A glutamate on a helix of the target meets both a lysine and a tyrosine from the light chain of the starting antibody Fv. The target is an HPF/RaiA family ribosome-associated protein from a Deltaproteobacteria bacterium. All structures here are generated by modelling, and the effects on binding are predicted from them rather than measured.

Target sequence: MVTSGKRDGVVVDAPRNASPRQQEELGAFARHCIHRIEKELGTHDRWAIRISTTASGYTSYVEVHHLGVMLEMSGTGADGELATLDAMVRVEQLLRERRG

Starting Fv: VH: EVQLQESGPSLVKPSQTLSLTCSVTGDSITSNYWSWIRKFPGNKLEYMGYILHSGSTNYHPSLKSRISITRDTSKNQYYLQLNSVTTEDTATYYCARGSSSYWGQGTSVTVSS VL: DIVLTQSPATLSVTPGDSVSLSCRASQSVGLALHWYQQKSHESPRLLIKYVDFRLSGIPSRFSGSGSGTDFTLSINSVETEDFGMYFCQQLYSGVPTFGGGTKLEIK

Folding the sequences together gives this model.
């Protein structure tokens, strides 16, 4: 059976005002995004995601360590999941560029 | 457990303002964003707009001139006002939290003379 | 304006059949696409977030795929409780607009 990944290298910091349920939902979504990326790119990465509120919505800051290189991107959206999706798409693009 | 409940009139006359309330329990409306969505006869869904945790709003362009979404954080309620209604505004109106699976049960509104 | 076009408008099947429902966007929405089910007299039920993230409690026979402009909801071995309306929703730009829906009905 294939495991969904090595979660001990993943940290997700939810917004300060997030309820416990919202924290779980954001964490599960971020790990889903990471699994999606790692399934295709097959890397041993460490990830840190910090999600915060802004006046116009949310920002998600994503940091990944991949083969000794640290990459970082931010994303925005109306909620934490959309902001994280925006950041993860951008990080995936950077990771693909460095492989090719 | 997050619960949303719509309330307001079931019948509104053309040219009047439709006013609806969404009462929220189990979560604070100062976190996430909060939406109004309607379902027309014929099973078509329209996303009307939302209010952010900050109180800022975003509206469907076709409704922008006549829609207002507001809130009362002390009551944990948010509101829809739709001005100058016509029979084309007859629909079931839902409130919902963001893009999640938390929806109210819906309230049917008929616009008729 | 992003327009989501769902096809077919109606899909008639026998329980046990496997089916695919299509949603096409007028411009790219990346991965910001959700799938809802709505049965008669019920509020919409979110099945799948962001193309392929199936929610807890949703049967594994539901799956999603696609990216950009072309998206598919697949149902393996349709069950009698699956009949109803299915909507896609984009969350990429503007307000989160919906597709026109596909009615899944018993043959």
């Amino acid at each position: 059976m294939v495991t969904s990944g090595k979660r001990d290298g993943v940290v997700v910091d939810a917004p300060r005002n997030a309820s416990p349920r919202q924290q779980e939902e954001l964490g599960a979504f971020a790990r889903h995004c990471i699994h999606r990326i790692e399934k295709e790119l097959g890397t041993h990465d460490r990830w840190a995601i910090r999600i915060s509120t802004t006046a116009s919505g949310y920002t998600s800051y994503v940091e990944v360590h991949h083969l000794g290189v640290m990459l970082e991107m931010s994303g925005t959206g109306a909620d934490g999941e959309l902001a994280t999706l925006d950041a993860m798409v951008r990080v995936e693009q950077l990771l693909r560029e460095r492989r090719g | 457990e997050v619960q949303l409940q719509e309330s307001g009139p079931s019948l509104v006359k053309p040219s009047q303002t439709l006013s609806l309330t969404c009462s929220v329990t189990g979560d604070s409306i100062t976190s996430n964003y909060w939406s109004w969505i309607r379902k027309f006869p014929g099973n078509k869904l329209e996303y009307m707009g939302y209010i952010l945790h900050s109180g800022s709003t975003n509206y469907h362009p076709s409704l922008k001139s006549r829609i207002s979404i507001t809130r009362d954080t002390s009551k944990n309620q948010y509101y829809l006002q739709l001005n100058s209604v016509t029979t084309e505004d007859t629909a079931t109106y839902y409130c919902a939290r963001g893009s999640s699976s938390y929806w109210g049960q819906g309230t049917s509104v008929t616009v008729s003379s | 304006d992003i327009v989501l076009t769902q096809s077919p408008a109606t899909l008639s099947v026998t329980p046990g059949d496997s089916v695919s429902l299509s949603c096409r966007a007028s411009q790219s929405v990346g991965l910001a696409l959700h799938w809802y089910q709505q049965k008669s007299h019920e509020s919409p039920r979110l099945l799948i977030k962001y193309v392929d993230f199936r929610l807890s409690g949703i049967p594994s026979r539901f799956s999603g795929s696609g990216s950009g402009t072309d998206f598919t909801l697949s149902i393996n071995s349709v069950e009698t409780e699956d009949f109803g309306m299915y909507f896609c929703q984009q969350l990429y730009s503007g307000v989160p607009t919906f597709g026109g829906g596909t009615k899944l009905e018993i043959k």

Numbering runs sequentially along each chain, not by an antibody scheme. Binder residues are labelled heavy or light. The light chain lies against the target's helices, while the heavy chain reaches its loops and strands and the helical stretch R21 to E25. The starting Fv serves as the current lead until a variant beats it.

Our calculations indicate that heavy S99G is neutral toward complex formation. Serine and glycine at this CDR-H3 position both only graze target D79, so the hydroxyl appears to add little in this design. The lead keeps its serine.

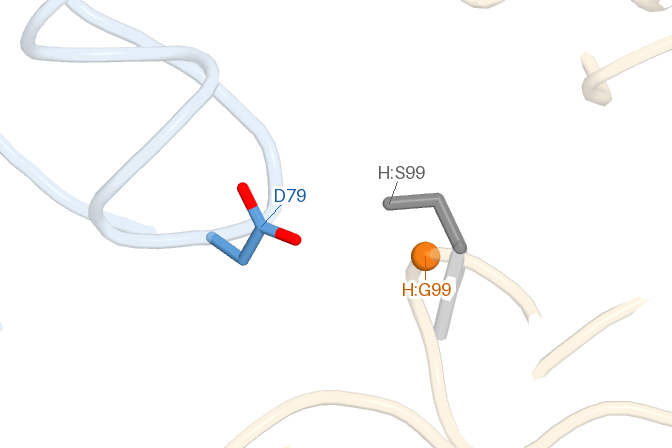
Heavy S99G beside target D79, with the old side chain gray, the new one orange and target residues blue. Throughout, dashed lines are the polar contacts of just the one model drawn; the description keeps to bonds found in a majority of the models.

The heavy S54Q + light K49R change is predicted to hurt binding. Glutamine in CDR-H2 keeps the serine's contacts with target A55, and arginine keeps the framework lysine's salt bridge to target E81. Elsewhere, heavy S99 gains hydrogen bonds to target D79 and heavy Y33 reaches target L82, but heavy N32 loses its backbone bond to target Y58 and heavy L52 leaves target S56. The longer side chains may shift the fit, though neither can be blamed alone.

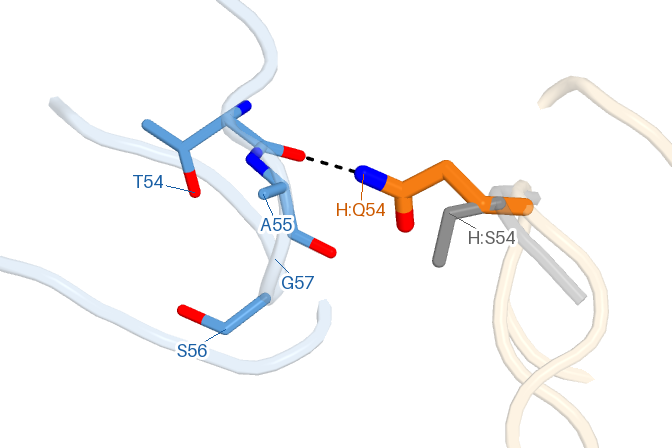
Heavy S54Q with target T54, A55, S56 and G57.

The light D52Y variant is modelled as a weaker binder than the current lead. The CDR-L2 aspartate forms a salt bridge with target R36 and a hydrogen bond with target H32, whereas tyrosine merely rests against R36. Heavy-chain bonds to target Q22 and T54 also disappear. This basic patch seems to prefer a negative charge to a neutral ring.

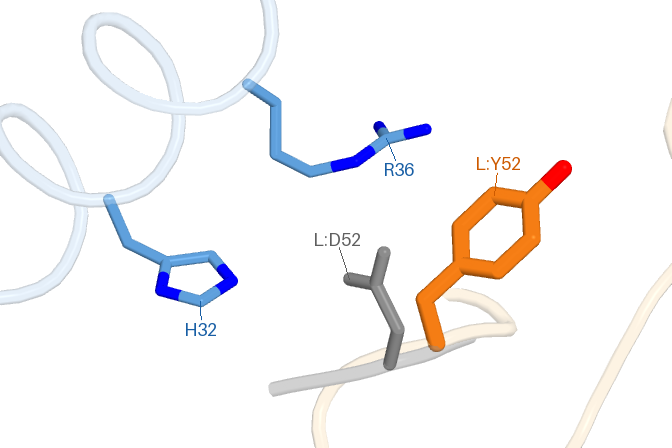
Light D52Y with target H32 and R36.

With light L31I, the binder is expected to bind less tightly. Both residues at this CDR-L1 position pack against target R36 and L85, so the contacts do not explain the drop. Isoleucine branches closer to the backbone and may fit less comfortably.

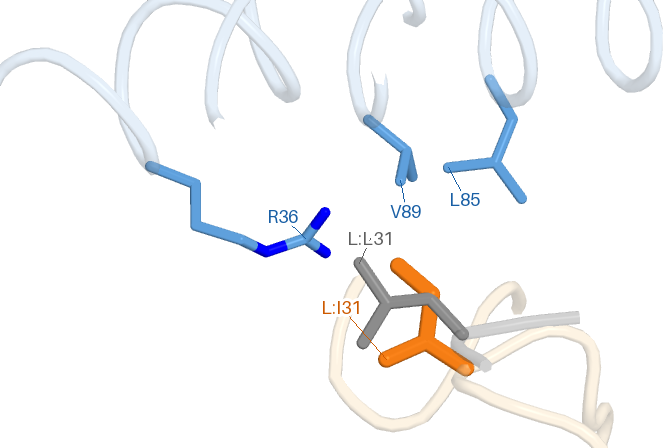
Light L31I with target R36, L85 and V89.

Predicted binding after heavy Y33F is better than that of the current lead. The CDR-H1 ring stays on target A78 and D79 and now also reaches target L82. Heavy N32 settles against D79 and heavy S99 hydrogen-bonds to it, although heavy L52, heavy S54 and light L91 lose some packing. Removing the hydroxyl probably lets the ring sit closer to the nonpolar leucine. This variant becomes the lead.

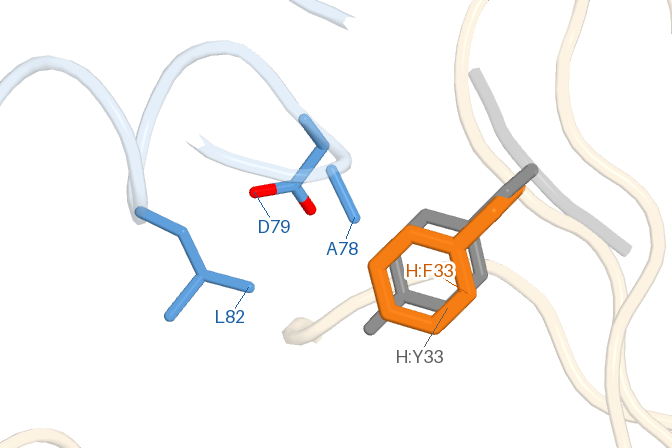
Heavy Y33F with target A78, D79 and L82.

Our calculations indicate that heavy F33Y + light K49Y strongly disfavors complex formation. The restored heavy tyrosine loses target L82. The light tyrosine packs against target F29 but gives up the salt bridge to target E81, which also loses a hydrogen bond from heavy S99. Nonpolar packing and charge pairing are disturbed together, and either could contribute.

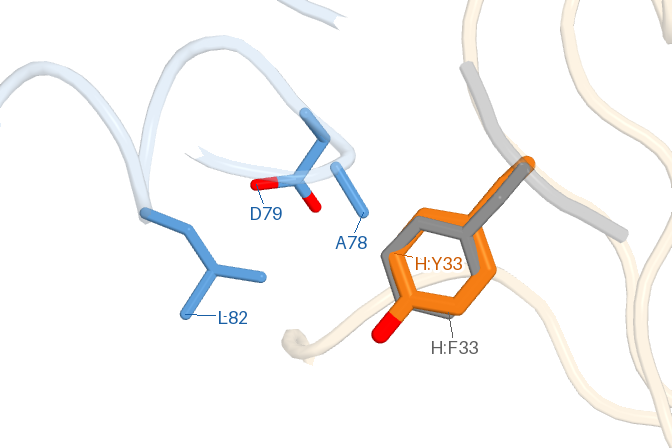
Heavy F33Y with target A78, D79 and L82.

The heavy L52V + heavy Y102K change hurts modelled binding. The shorter valine in CDR-H2 only skims target A78, where leucine packs. In CDR-H3, tyrosine hydrogen-bonds to target R21 and E25, but lysine finds no stable partner, perhaps because R21 offsets the attraction of E25. New packing by heavy Y50 and light L91 does not appear to compensate.

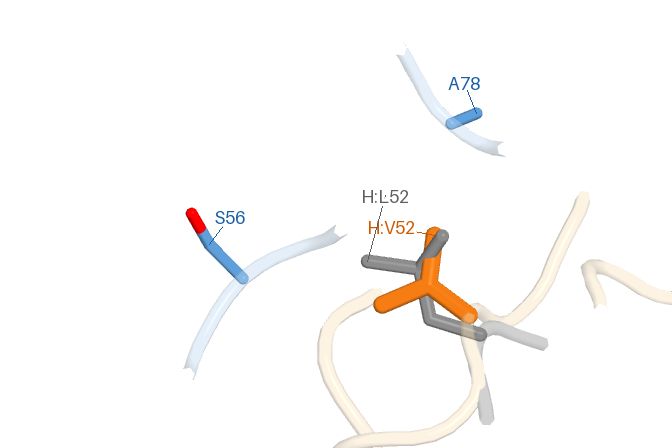
Heavy L52V with target S56 and A78.

The heavy S100L variant is predicted to be a much weaker binder than the current lead. The serine only brushes target E81, and leucine makes no lasting contact. The damage shows elsewhere, as heavy N32 and S99 lose their backbone bonds to target Y58 and D79. A bulky nonpolar group probably unsettles CDR-H3 beside this acidic surface.

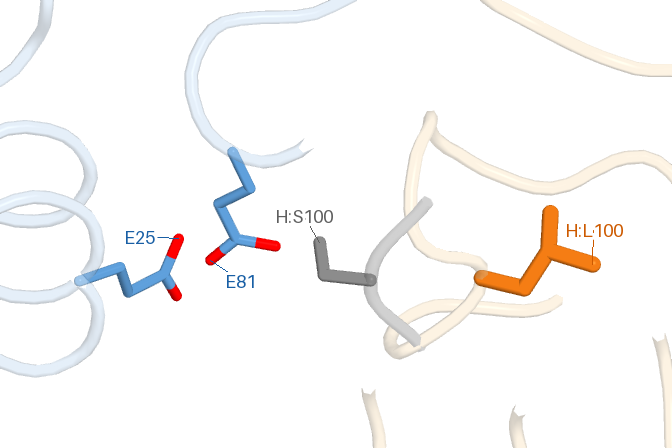
Heavy S100L with target E25 and E81.

With heavy S31T + light F53Y, the binder is expected to bind more tightly. Threonine in CDR-H1 preserves the hydrogen bond to target Q22 and adds packing against target N17, plausibly through its extra methyl group. Tyrosine in CDR-L2 stays on target F29 and H32 but loses target A28. The N17 contact is the visible gain, yet neither swap is tested alone. Both carry forward in the new lead.

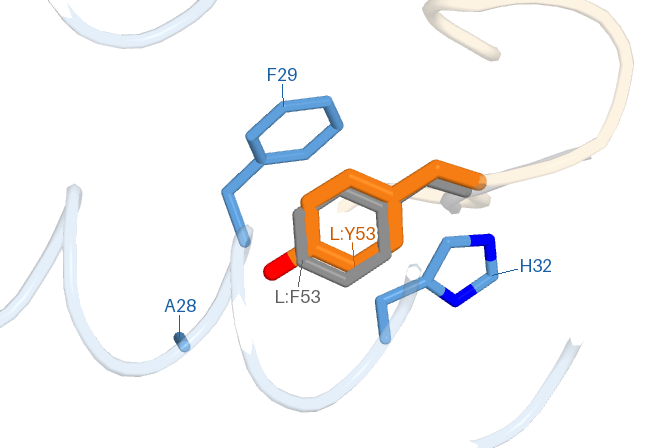
Light F53Y with target A28, F29 and H32.

Computed binding after heavy Y50N + heavy S99H is far worse than that of the current lead. The CDR-H2 tyrosine has only a marginal contact with target A78, and asparagine has no steady one. Heavy S99 now bonds to both target D79 and E81; histidine keeps a bond to D79 and packing on target L82, but loses the backbone bond and the link to E81. Heavy F33 and L52 also lose packing. Crowding by histidine or lost support from the tyrosine could be responsible.

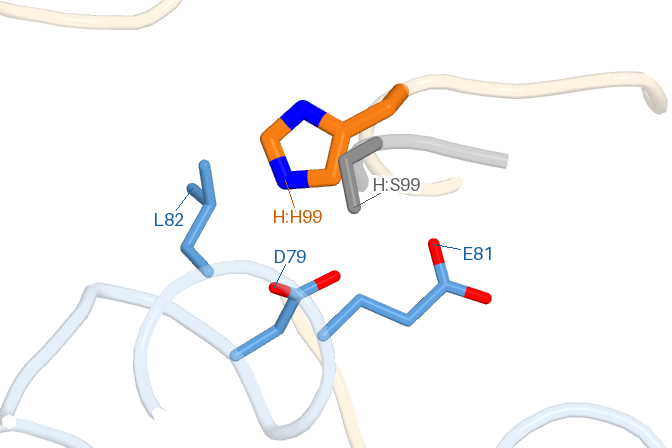
Heavy S99H with target D79, E81 and L82.

Our calculations indicate that heavy G98Y strongly disfavors complex formation. The CDR-H3 glycine lies just within reach of target D79. With tyrosine, the complex cannot be modelled reliably, so the new contacts are unknown. There may be no room for a ring here.

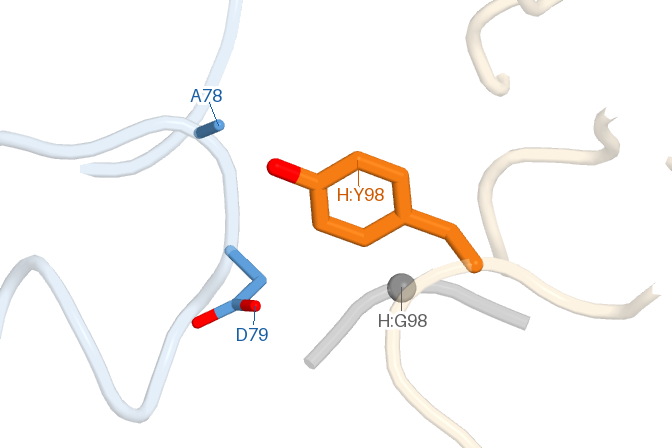
Heavy G98Y with target A78 and D79.

The light L91I change is predicted to hurt binding. Isoleucine in CDR-L3 packs against target L82, which the leucine hardly reaches, while heavy T31 loses target N17. The local contacts do not explain the result, and a gain at one spot need not improve the whole interface.

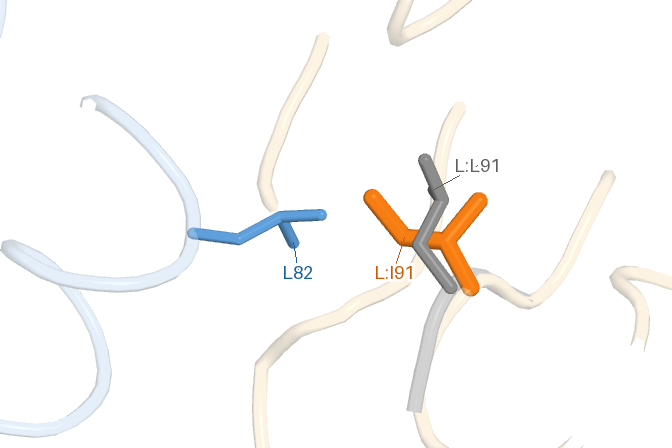
Light L91I with target L82.

The heavy S54V + light Y53N variant comes out as a weaker binder than the current lead in our models. Valine packs against target A55 but has no hydroxyl to bond with its backbone. Asparagine retains target H32 but loses target F29, which probably suits an aromatic partner better. Either loss could account for the drop.

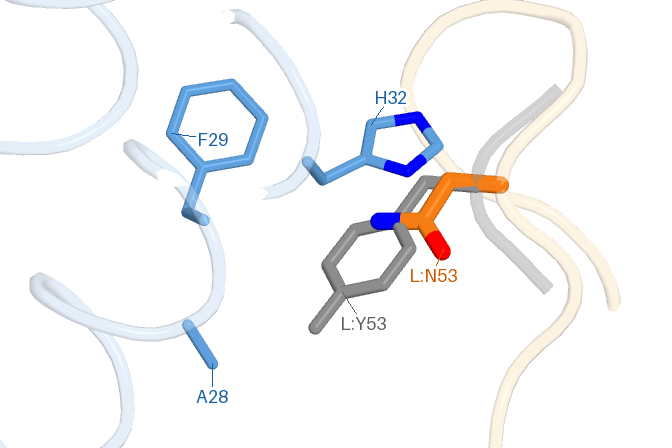
Light Y53N with target A28, F29 and H32.

With heavy F33Y alone, the binder is expected to bind less tightly. Tyrosine again keeps target A78 and D79 while losing target L82, and heavy T31 slips off target N17. This isolated reversal supports the idea that the hydroxyl interferes with nonpolar packing.

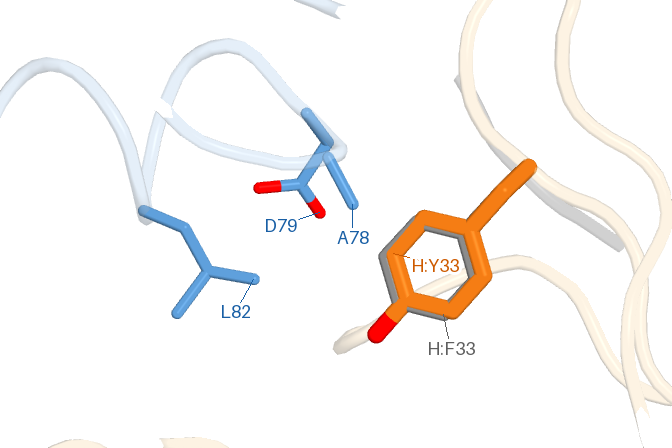
Heavy F33Y with target A78, D79 and L82.

Predicted binding after light K49V + light Y50F is far worse than that of the current lead. Valine loses the salt bridge to target E81. Phenylalanine in CDR-L2 preserves packing on target F29, E81, L82 and L85, but cannot donate the tyrosine's hydrogen bond to E81. It gains a backbone bond to target R36, and heavy S100 bonds to E81, apparently without making up the difference. Stripping the glutamate of its light-chain polar partners is the likely cost, though the swaps cannot be separated.

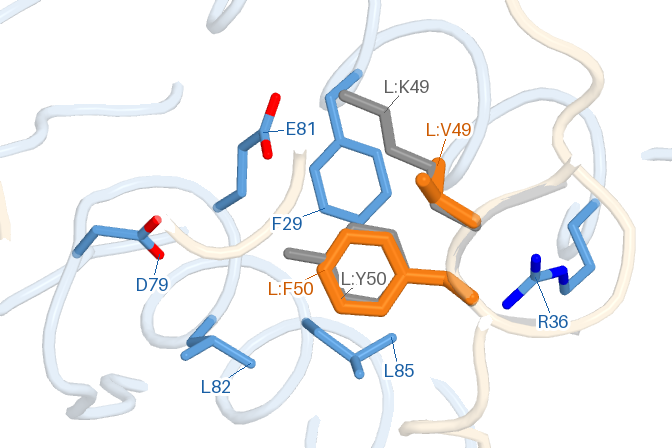
Light K49V + light Y50F with target F29, R36, D79, E81, L82 and L85.

Our calculations indicate that heavy D27W disfavors complex formation. The CDR-H1 aspartate hydrogen-bonds to target S19 and Q22. Tryptophan packs against target R21 and Q22 but makes neither bond, and the heavy chain also loses its T31 contact with target N17 and its Y102 bond to target E25. This polar edge seems to value hydrogen bond acceptors over bulk.

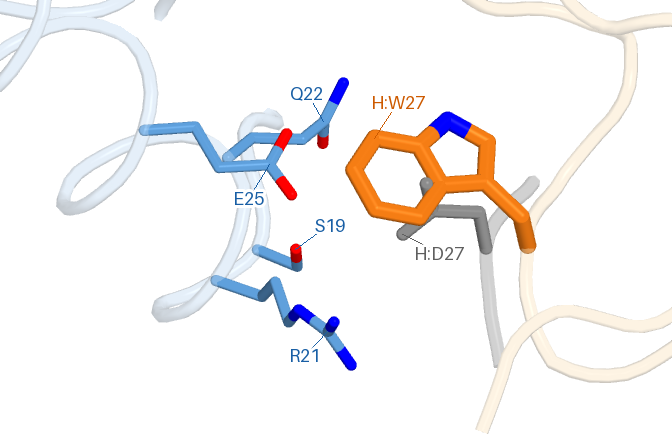
Heavy D27W with target S19, R21, Q22 and E25.

The heavy G98H change is predicted to hurt binding severely. Histidine gains a hydrogen bond to target D79, but heavy F33, L52 and D27 lose contacts with target L82, A78 and Q22, respectively. As with tyrosine, the loop probably cannot accommodate the bulk, or needs a backbone shape that glycine allows.

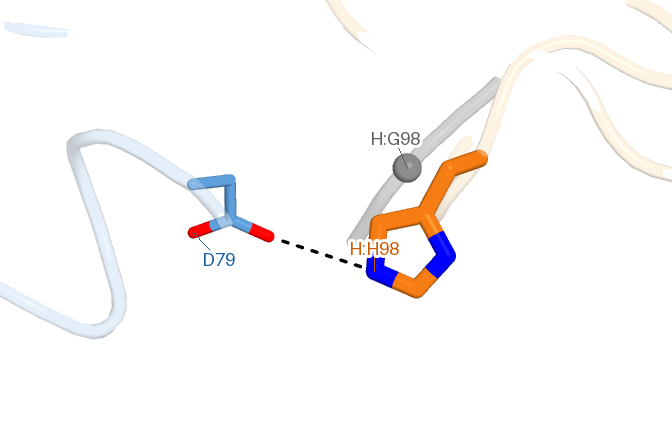
Heavy G98H with target D79.

The heavy N32M variant is modelled as a stronger binder than the current lead. The backbone bond from this CDR-H1 position to target Y58 survives, as it does not require a particular side chain. Methionine packs against target Q22 and D79, while heavy Y102 loses its bond to target E25. The long, flexible side chain probably fills the space between them better than asparagine does. The swap is kept.

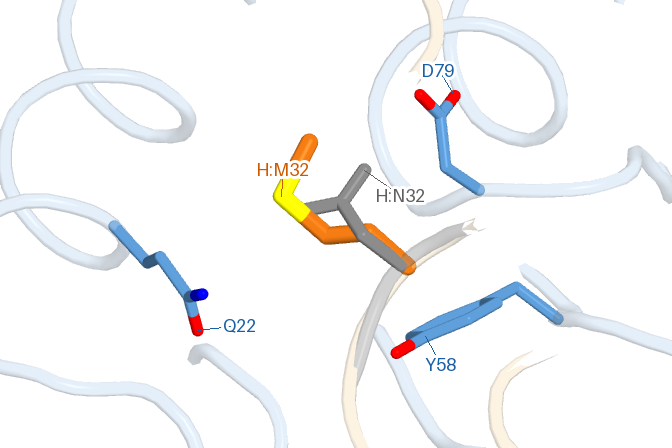
Heavy N32M with target Q22, Y58 and D79.

This variant is the best overall, combining heavy S31T + N32M + Y33F with light F53Y. It is predicted to bind far better than the starting Fv, and its interface is modelled with confidence.

Final Fv: VH: EVQLQESGPSLVKPSQTLSLTCSVTGDSITTMFWSWIRKFPGNKLEYMGYILHSGSTNYHPSLKSRISITRDTSKNQYYLQLNSVTTEDTATYYCARGSSSYWGQGTSVTVSS VL: DIVLTQSPATLSVTPGDSVSLSCRASQSVGLALHWYQQKSHESPRLLIKYVDYRLSGIPSRFSGSGSGTDFTLSINSVETEDFGMYFCQQLYSGVPTFGGGTKLEIK

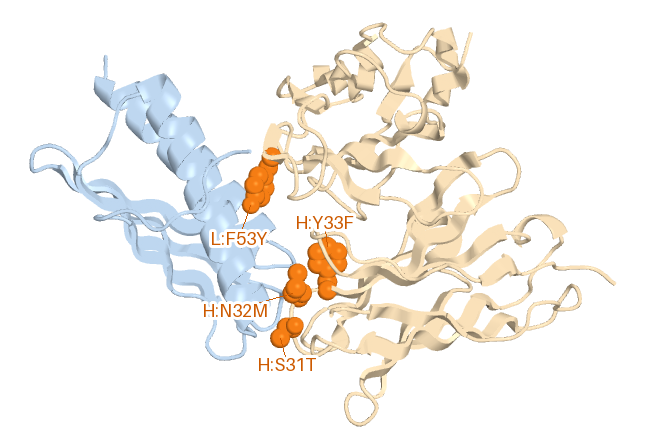
The whole final complex, with the target pale blue, the binder pale orange and side chains that differ from the start as orange spheres.

Against this target, the predictions favor close packing from CDR-H1: phenylalanine at heavy 33 over target A78, D79 and L82, and methionine at heavy 32 between target Q22 and D79. Threonine at heavy 31 and tyrosine at light 53 are favored as a pair. Leucine is preferred to isoleucine at light 31 and 91, for reasons the contacts leave unclear.

The predictions also favor keeping matched polar partners: light K49 and Y50 for target E81, light D52 for target H32 and R36, and heavy D27 for target S19 and Q22. Heavy S54, serving the backbone of target A55, and heavy S99, serving target D79 and E81, look worth keeping, although their losing swaps all come in pairs. Heavy R97 pairs with target E25 and heavy H53 lies along target T53 to Y58, but neither is varied. The swaps to avoid are those that add bulk at heavy G98 or S100, restore the hydroxyl at heavy 33, or trade a charged partner for an uncharged ring.